Researcher: The target is the bacterial chemotaxis protein CheW, and the site mixes greasy side chains with charged ones across loops, strands and a bit of helix. How does a nanobody cover the greasy parts without stranding polar groups away from water?

The target sequence is: MGMKDIIMFEIDEERYGFPIDFVREVVEVPKIMPVPETPDFLLGIINLRGEILAVIDTKMRLGLSKTQVDDMSKLIIVESDEHKAGFLVRKLPSVIHIDEEKIVDENFSLSPKVDAKYIAGVVEEEFLVILRPEKLLSVNVD

The starting nanobody is: EVQLVESGGGVVQPGGSLRLSCVASRIILGQTVIAWYRQTPGNQRDWLATIITDWLPVYADSVKGRFTVSRDNAKNTVYLQMNSLRPEDTALYYCRDYINNYWGQGTLVTVSS

Modelled complex:
């Protein structure tokens, strides 16, 4: 079936998602150890079962304002090409099933607030912006 | 008793390149975060770059595009590749382990015209 599974979360009442193929798990936020002298979108590091992972403020990584970490926060563990990090979102994300034919990758009438380089496509009738996890995991601009 | 040993410093002409090494012992690099700093006499240590994971480098604006940090887990070594060196890059270069709060002894880089 030409369906794509998206893990969906909300930022400022707008819908965003990651293709589920990039998602390894969703976990409660462990204690985050700050690492000084890092970009603002890097909240710090966590130890997840013996593995050190960076924790990325998803909202800030997208160029929006900073997220407040609280008891409602969750981490989406995302991996692309052996690169793995936790993306902070608020509230438990959900899985939605999207007809691939409804995904538009250019000339969207919906005007996302997020830089086009992070957008894989948009589903207009769902008001959903599908993100590119591989671009969000990359901090290298050169 | 974590130990970090920097090496690879030396004298180089402007425009040249050097690769610094930070060899860690008694710690696995995947269990820590390593950063590079530099210091000139009478000044505070300046942060240059951090490698959080072997794929996640971050850089200070002053060195972005010229310096590259990388990690070789098999050799338990972090590298700082320095290209397009300038006289103002002359400094004592340190690596630091943030988790265990250890510093290396430093390696001297001199860029002289």
């Amino acid at each position: 079936m030409g369906m794509k599974d998206i893990i969906m979360f909300e930022i400022d009442e707008e819908r965003y998602g990651f293709p589920i193929d990039f998602v390894r798990e969703v976990v409660e936020v462990p204690k985050i150890m700050p690492v000084p002298e890092t970009p603002d979108f890097l909240l710090g590091i966590i130890n997840l079962r013996g593995e050190i992972l960076a924790v990325i403020d998803t909202k800030m990584r997208l160029g929006l304002s900073k997220t407040q970490v609280d008891d409602m926060s969750k981490l989406i563990i995302v991996e692309s090409d052996e690169h793995k990090a936790g993306f902070l979102v608020r509230k438990l994300p959900s899985v939605i099933h999207i007809d691939e034919e409804k995904i538009v990758d250019e000339n969207f009438s919906l005007s996302p607030k997020v830089d086009a380089k992070y957008i894989a496509g948009v589903v207009e009738e769902e008001f959903l912006v599908i993100l590119r996890p591989e671009k969000l995991l990359s901090v290298n601009v050169d | 008793e974590v130990q970090l040993v920097e090496s690879g410093g030396g004298v180089v002409q402007p425009g040249g390149s050097l690769r610094l090494s930070c060899v860690a012992s008694r710690i696995i690099l995947g269990q820590t975060v390593i950063a590079w700093y530099r210091q000139t006499p009478g000044n505070q240590r300046d942060w240059l770059a951090t490698i959080i994971t072997d794929w996640l480098p971050v850089y200070a604006d002053s060195v972005k595009g010229r310096f590259t940090v990388s990690r070789d887990n098999a050799k338990n070594t972090v590298y700082l590749q320095m290209n397009s060196l300038r006289p103002e890059d002359t400094a004592l270069y340190y690596c630091r382990d943030y988790i265990n709060n250890y510093w290396g002894q430093g390696t001297l880089v001199t860029v002289s015209s």

Modeller: We can compare each design with the reference, meaning the best design so far. Every structure and every gain, loss or tie here is computed, not measured. Numbering runs sequentially along each chain, without an antibody scheme, and all substitutions are in the nanobody.

Researcher: What happens with V to I at position 33, in CDR1, together with I to E at position 52, in CDR2?

Modeller: The predicted effect is strongly negative, and no reliable pose emerges. In the reference, the binder's V33 grazes target I45, while its I52 lightly touches target T38, L42, I45 and A54. Burying a carboxylate among those mostly nonpolar residues is probably costly, but the two substitutions cannot be separated.

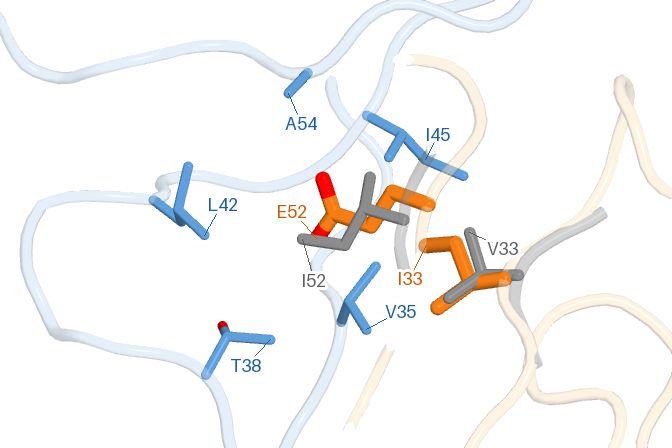
I to E at 52 and V to I at 33, laid onto the reference pose near target V35, L42 and I45, with old side chains gray, new ones orange and target residues blue. Only one of the repeated predictions is pictured each time, with dashes for its possible hydrogen bonds; only those that persist from model to model count as bonds in the text.

Researcher: And T to I at position 50, in CDR2?

Modeller: It is predicted to be harmless, with no real gain. Threonine has no stable contact with the target. Isoleucine rests against target V35, and the binder's I52 settles onto target I45, yet the extra packing brings no advantage, so the reference stays.

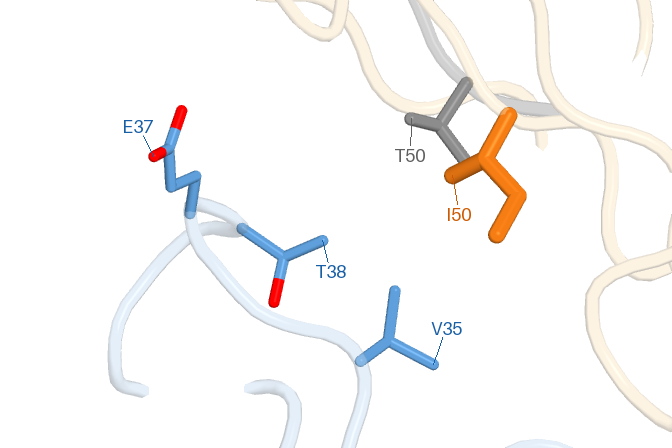
T to I at 50, with target V35, E37 and T38.

Researcher: What about I to S at position 52?

Modeller: That design is far less likely to bind, by the model, and has no dependable pose. Serine is small and polar, so it presumably leaves a gap where isoleucine brushes target L42, I45 and A54. Even light contacts can mark a sensitive position.

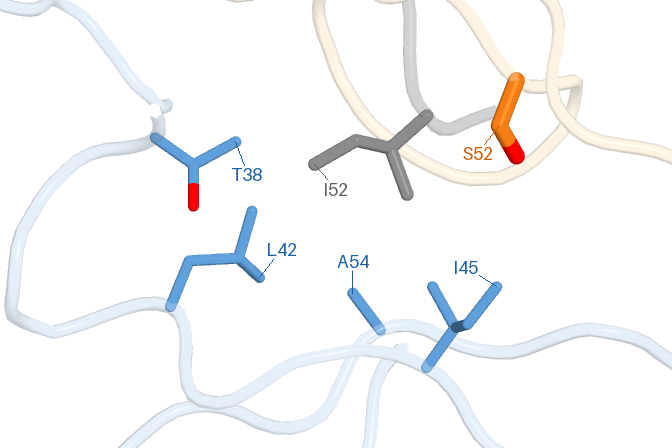
I to S at 52, with target T38, L42, I45 and A54.

Researcher: Suppose we take I to Y at position 52.

Modeller: The predicted effect is negative. The model cannot place this design with confidence, so any reason is an inference: a rigid ring tipped with a hydroxyl may fit poorly in the space isoleucine occupies between target T38, L42, I45 and A54.

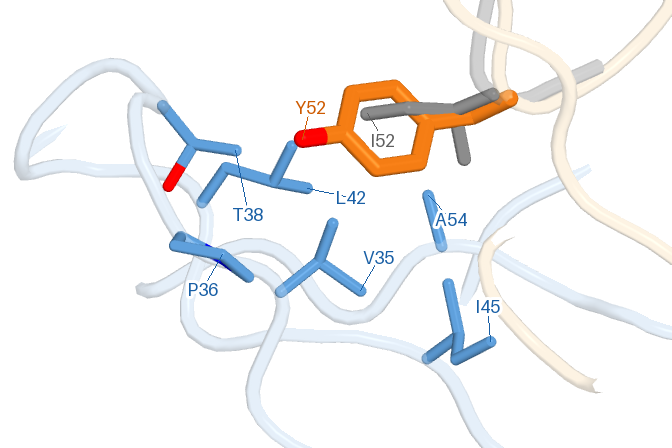
I to Y at 52, with target V35, T38, L42, I45 and A54.

Researcher: How does W to D at position 55, also in CDR2, fare?

Modeller: It is predicted to be harmful. Tryptophan spreads across target H83, K84, A85 and L137, whereas aspartate keeps only H83. A negative charge might look suited to the neighbouring lysine, but it apparently cannot replace the broad surface of the indole ring.

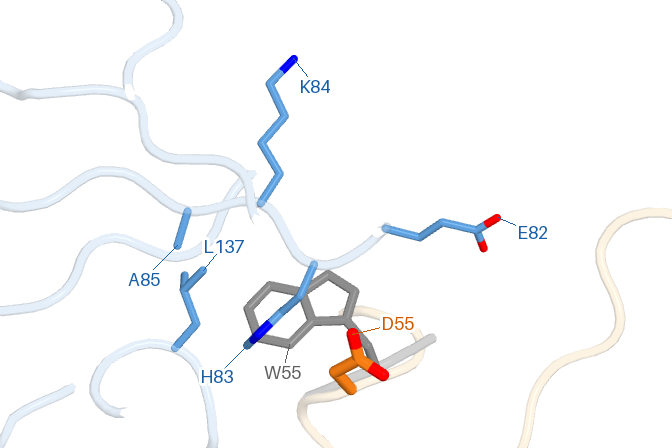
W to D at 55, with target H83, K84, A85 and L137.

Researcher: Take T to N at position 32, in CDR1, with L to R at position 56, in CDR2.

Modeller: Together they make the nanobody much less likely to bind, by the model, and leave its pose uncertain. In the reference, the binder's T32 just reaches the target's own I52, and its L56 lies against target V139. Arginine brings charge to a nonpolar contact, though this pair alone cannot assign blame.

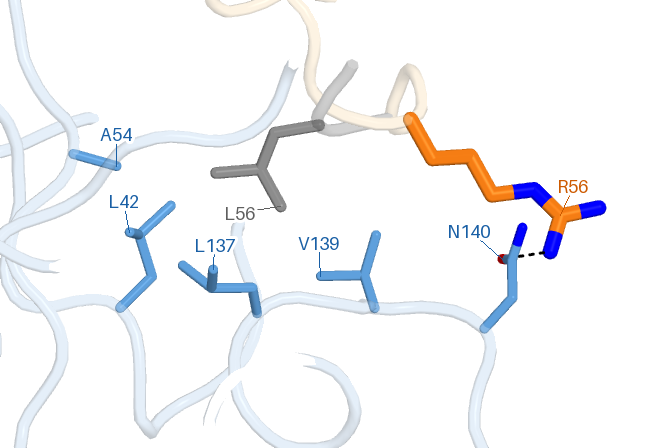
L to R at 56, with target L42, A54, L137 and V139.

Researcher: What of G to P at position 30 with V to W at position 33, both in CDR1?

Modeller: The pair is predicted to be very harmful, with no trustworthy pose. The original glycine skims target I52 and the valine skims target I45. Proline could restrict the loop, or tryptophan could crowd the interface, and either might be responsible.

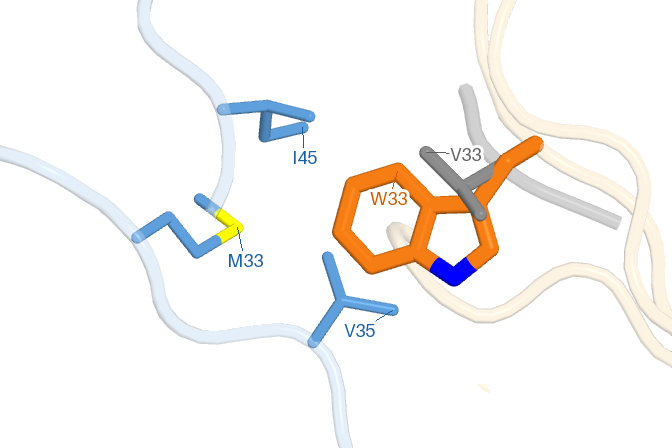
V to W at 33, with target M33, V35 and I45.

Researcher: And I to F at position 52?

Modeller: The predicted effect is negative, again without a convincing pose. Phenylalanine is nonpolar and lacks tyrosine's hydroxyl, so greasiness alone is not enough beside target L42 and I45. The two aromatic results suggest that size and shape matter too.

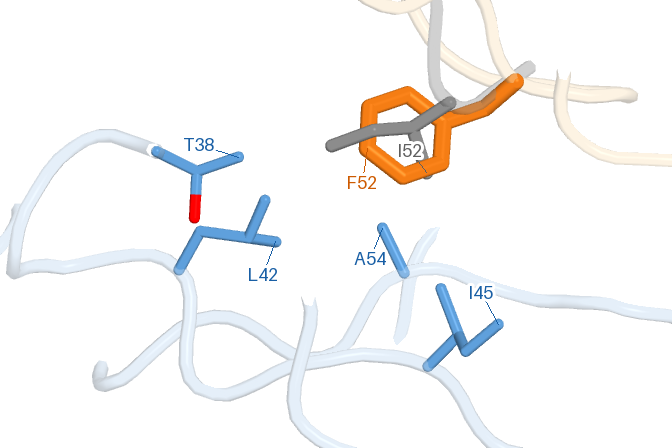
I to F at 52, with target T38, L42, I45 and A54.

Researcher: What if T to I at position 50 accompanies I to L at position 52?

Modeller: The combination is predicted to be harmless, leaving the reference in place. The new isoleucine meets target V35, and leucine sits firmly against target V35 and I45, where the original residue makes only glancing contacts. Taken with the other variants, this suggests that position 52 suits a medium-sized aliphatic side chain.

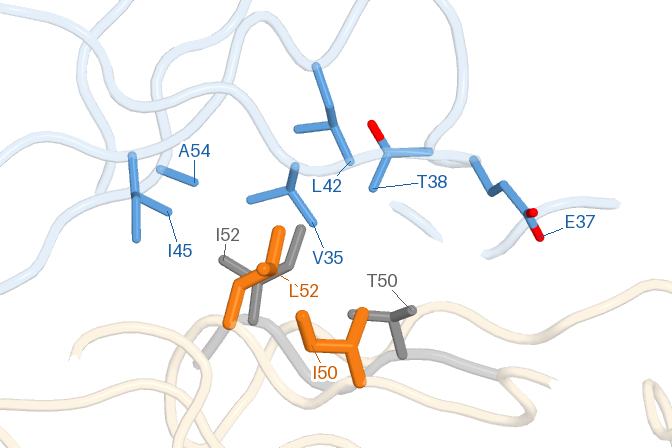
I to L at 52 and T to I at 50, with target V35, T38, L42 and I45.

Researcher: How about L to Q at position 56?

Modeller: By the model, this design is less likely to bind. Glutamine trades leucine's packing on target V139 for a hydrogen bond to target S138. The binder's W55 also shifts, leaving target H83 and K84 for target L42, A54 and I56. The new bond seems poor compensation, perhaps because water could satisfy those polar groups anyway.

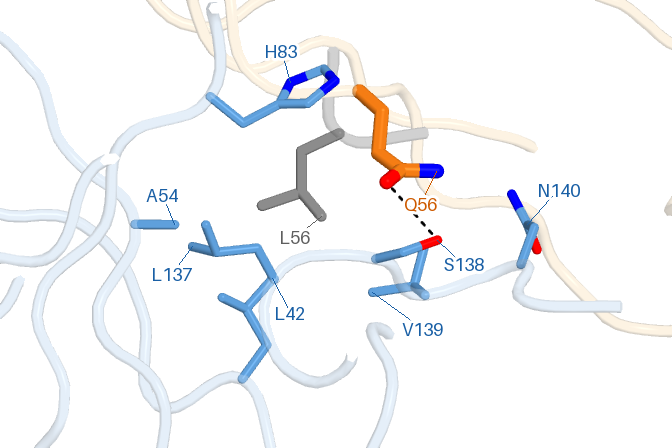
L to Q at 56, with target L137, S138 and V139.

Researcher: And L to R at position 56 by itself?

Modeller: The predicted effect is strongly negative, and the pose is unresolved. So arginine is sufficient for a large loss without the substitution at position 32, whose own effect remains unknown. Both polar replacements point to a preference for hydrocarbon against target V139.

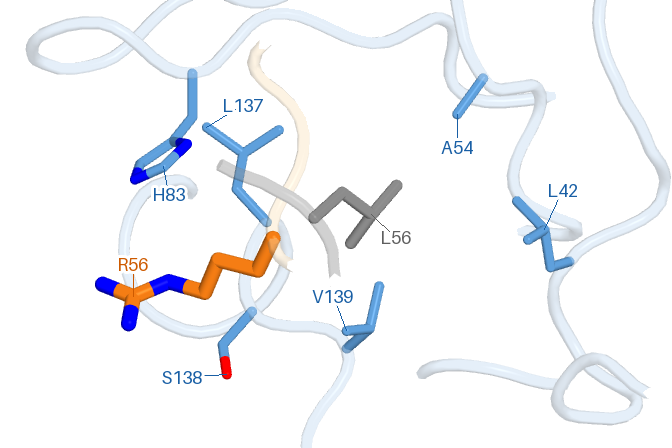
L to R at 56, with target L42, L137, S138 and V139.

Researcher: What does P to I at position 57, in CDR2, do?

Modeller: It is predicted to be helpful, and this design becomes the reference. Proline only grazes target V139, and isoleucine has no persistent target contact, but the binder's L56 now packs against target L42. The benefit may be indirect, with the loop settling differently once proline's backbone constraint is gone.

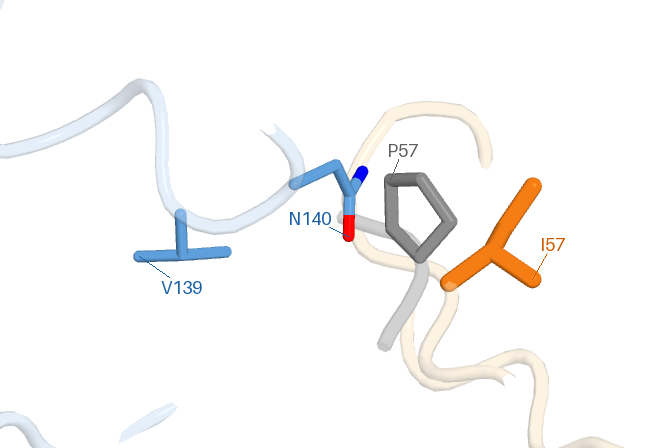
P to I at 57, with target V139 and N140.

Researcher: On that reference, what about G to S at position 30?

Modeller: The predicted effect is neutral, so it is not kept. Glycine's faint contact with target I52 disappears, and serine finds no regular partner. Elsewhere the binder's W55 picks up target A85, with no evident benefit.

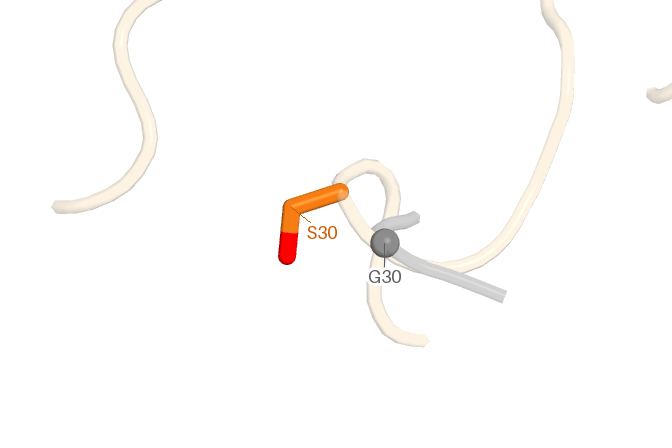
G to S at 30, with no target residue close enough to draw.

Researcher: And G to T at position 30?

Modeller: This design is about as likely to bind as the reference, by the model, and glycine stays. Threonine brushes target I52 much as glycine does. The position appears peripheral, with room for a small polar side chain but no reward for one.

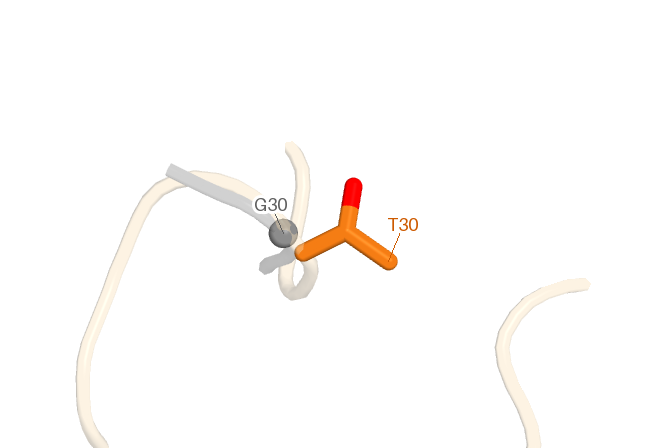
G to T at 30, with no target residue near enough to show.

Researcher: What comes of V to F at position 58, in CDR2?

Modeller: The predicted effect is positive, and phenylalanine joins the reference. Valine already packs against target T38 and P39. The ring keeps both and extends to target L42 and V139, bridging two stretches of the target chain. It plausibly covers nonpolar surface that valine is too short to reach.

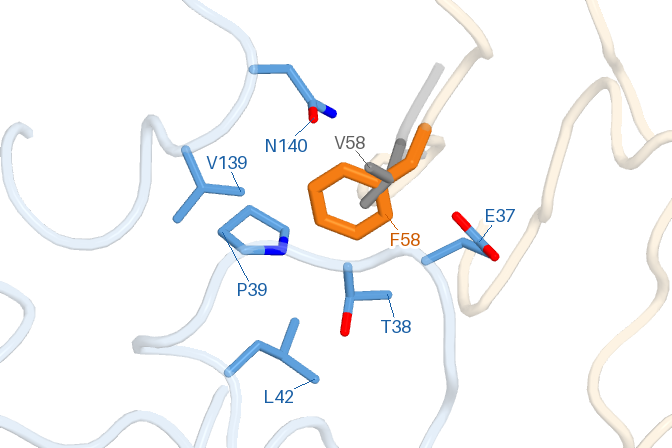
V to F at 58, with target T38, P39, L42 and V139.

Researcher: In CDR3, consider Y to F at position 98 with I to D at position 99.

Modeller: That design is far less likely to bind, by the model. Tyrosine lies against target M33 and P36 and hydrogen-bonds to the backbone of target P34, while phenylalanine retains only P36. Isoleucine packs against target M33 and I45, but aspartate merely skims those and target I52. The binder's V33 gains target I45, and its L56 loses target L42. A charge facing that greasy patch is a plausible culprit, though neither substitution is isolated.

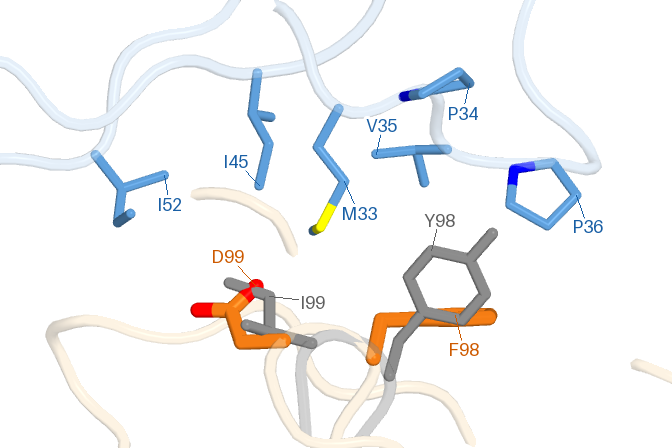
Y to F at 98 and I to D at 99, with target M33, P34, P36 and I45.

Researcher: What about Y to E at position 98 with N to G at position 101, also in CDR3?

Modeller: The pair is predicted to be helpful, and both enter the reference. Glutamate keeps the contact with target P36, giving up M33 and the hydrogen bond to P34. Neither residue at position 101 engages the target steadily. The binder's V33 gains packing on target V35 and I45, while its L56 loses target L42. These contacts do not clearly explain the gain, and neither substitution can take sole credit. They do suggest that tyrosine's hydrogen bond is dispensable.

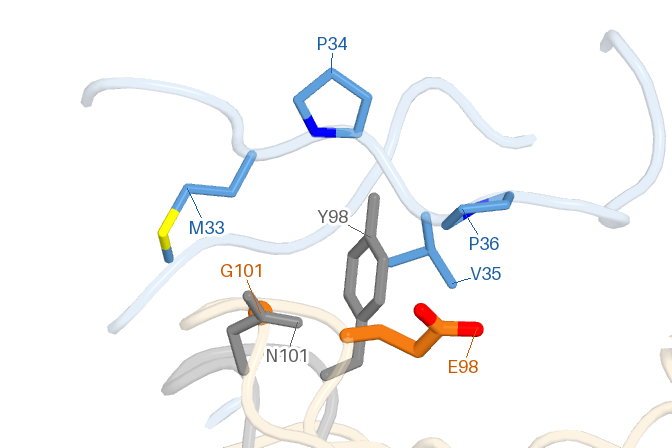
Y to E at 98 and N to G at 101, with target M33, P34, V35 and P36.

Researcher: And I to M at position 57?

Modeller: It is predicted to be harmless but no better, so isoleucine remains. In the current reference, isoleucine lightly touches target N140, and with methionine the binder's backbone hydrogen-bonds to that residue. The added bond brings no apparent advantage.

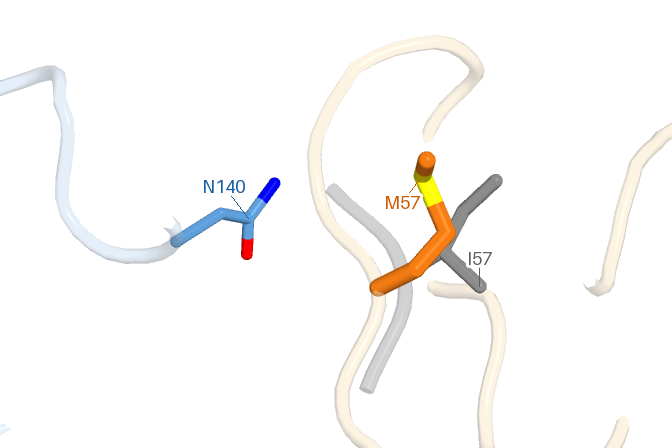
I to M at 57, with target N140.

Researcher: Which design is best overall?

Modeller: The one carrying P to I at position 57, V to F at position 58, Y to E at position 98 and N to G at position 101. By the model, it is far more likely to bind than the starting nanobody, and its interface is confidently predicted.

Its sequence is: EVQLVESGGGVVQPGGSLRLSCVASRIILGQTVIAWYRQTPGNQRDWLATIITDWLIFYADSVKGRFTVSRDNAKNTVYLQMNSLRPEDTALYYCRDEINGYWGQGTLVTVSS

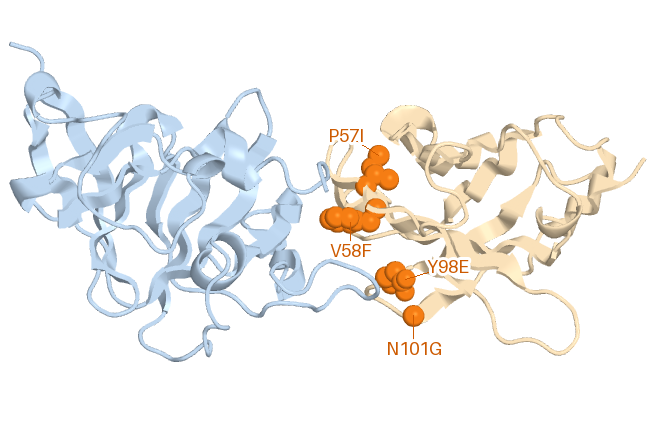
The whole final complex, with the target pale blue, the binder pale orange and the side chains that differ from the start as orange spheres.

Researcher: What does this target want from a binder?

Modeller: The predictions favor well-fitted nonpolar packing, much of it from CDR2. They favor a broad aromatic at binder position 55, over target H83, K84 and L137, with a backbone hydrogen bond to target N140. Position 56 suits leucine against target V139, and position 58 suits a ring spanning target T38, P39 and V139. Between them, isoleucine or methionine is preferred to proline. Position 52 calls for a medium-sized aliphatic residue.

The binder's V33 and I99 cover the target's greasy M33, V35 and I45 patch, although their replacements appear only in pairs. Its E98 rests on target P36, and its framework W47, never varied, on target E37.

The predictions argue against small polar or aromatic residues at position 52, aspartate at 55, polar or charged residues at 56, and probably acids at 52 and 99. An extra contact or hydrogen bond is not enough in itself, especially when it displaces packing that already fits.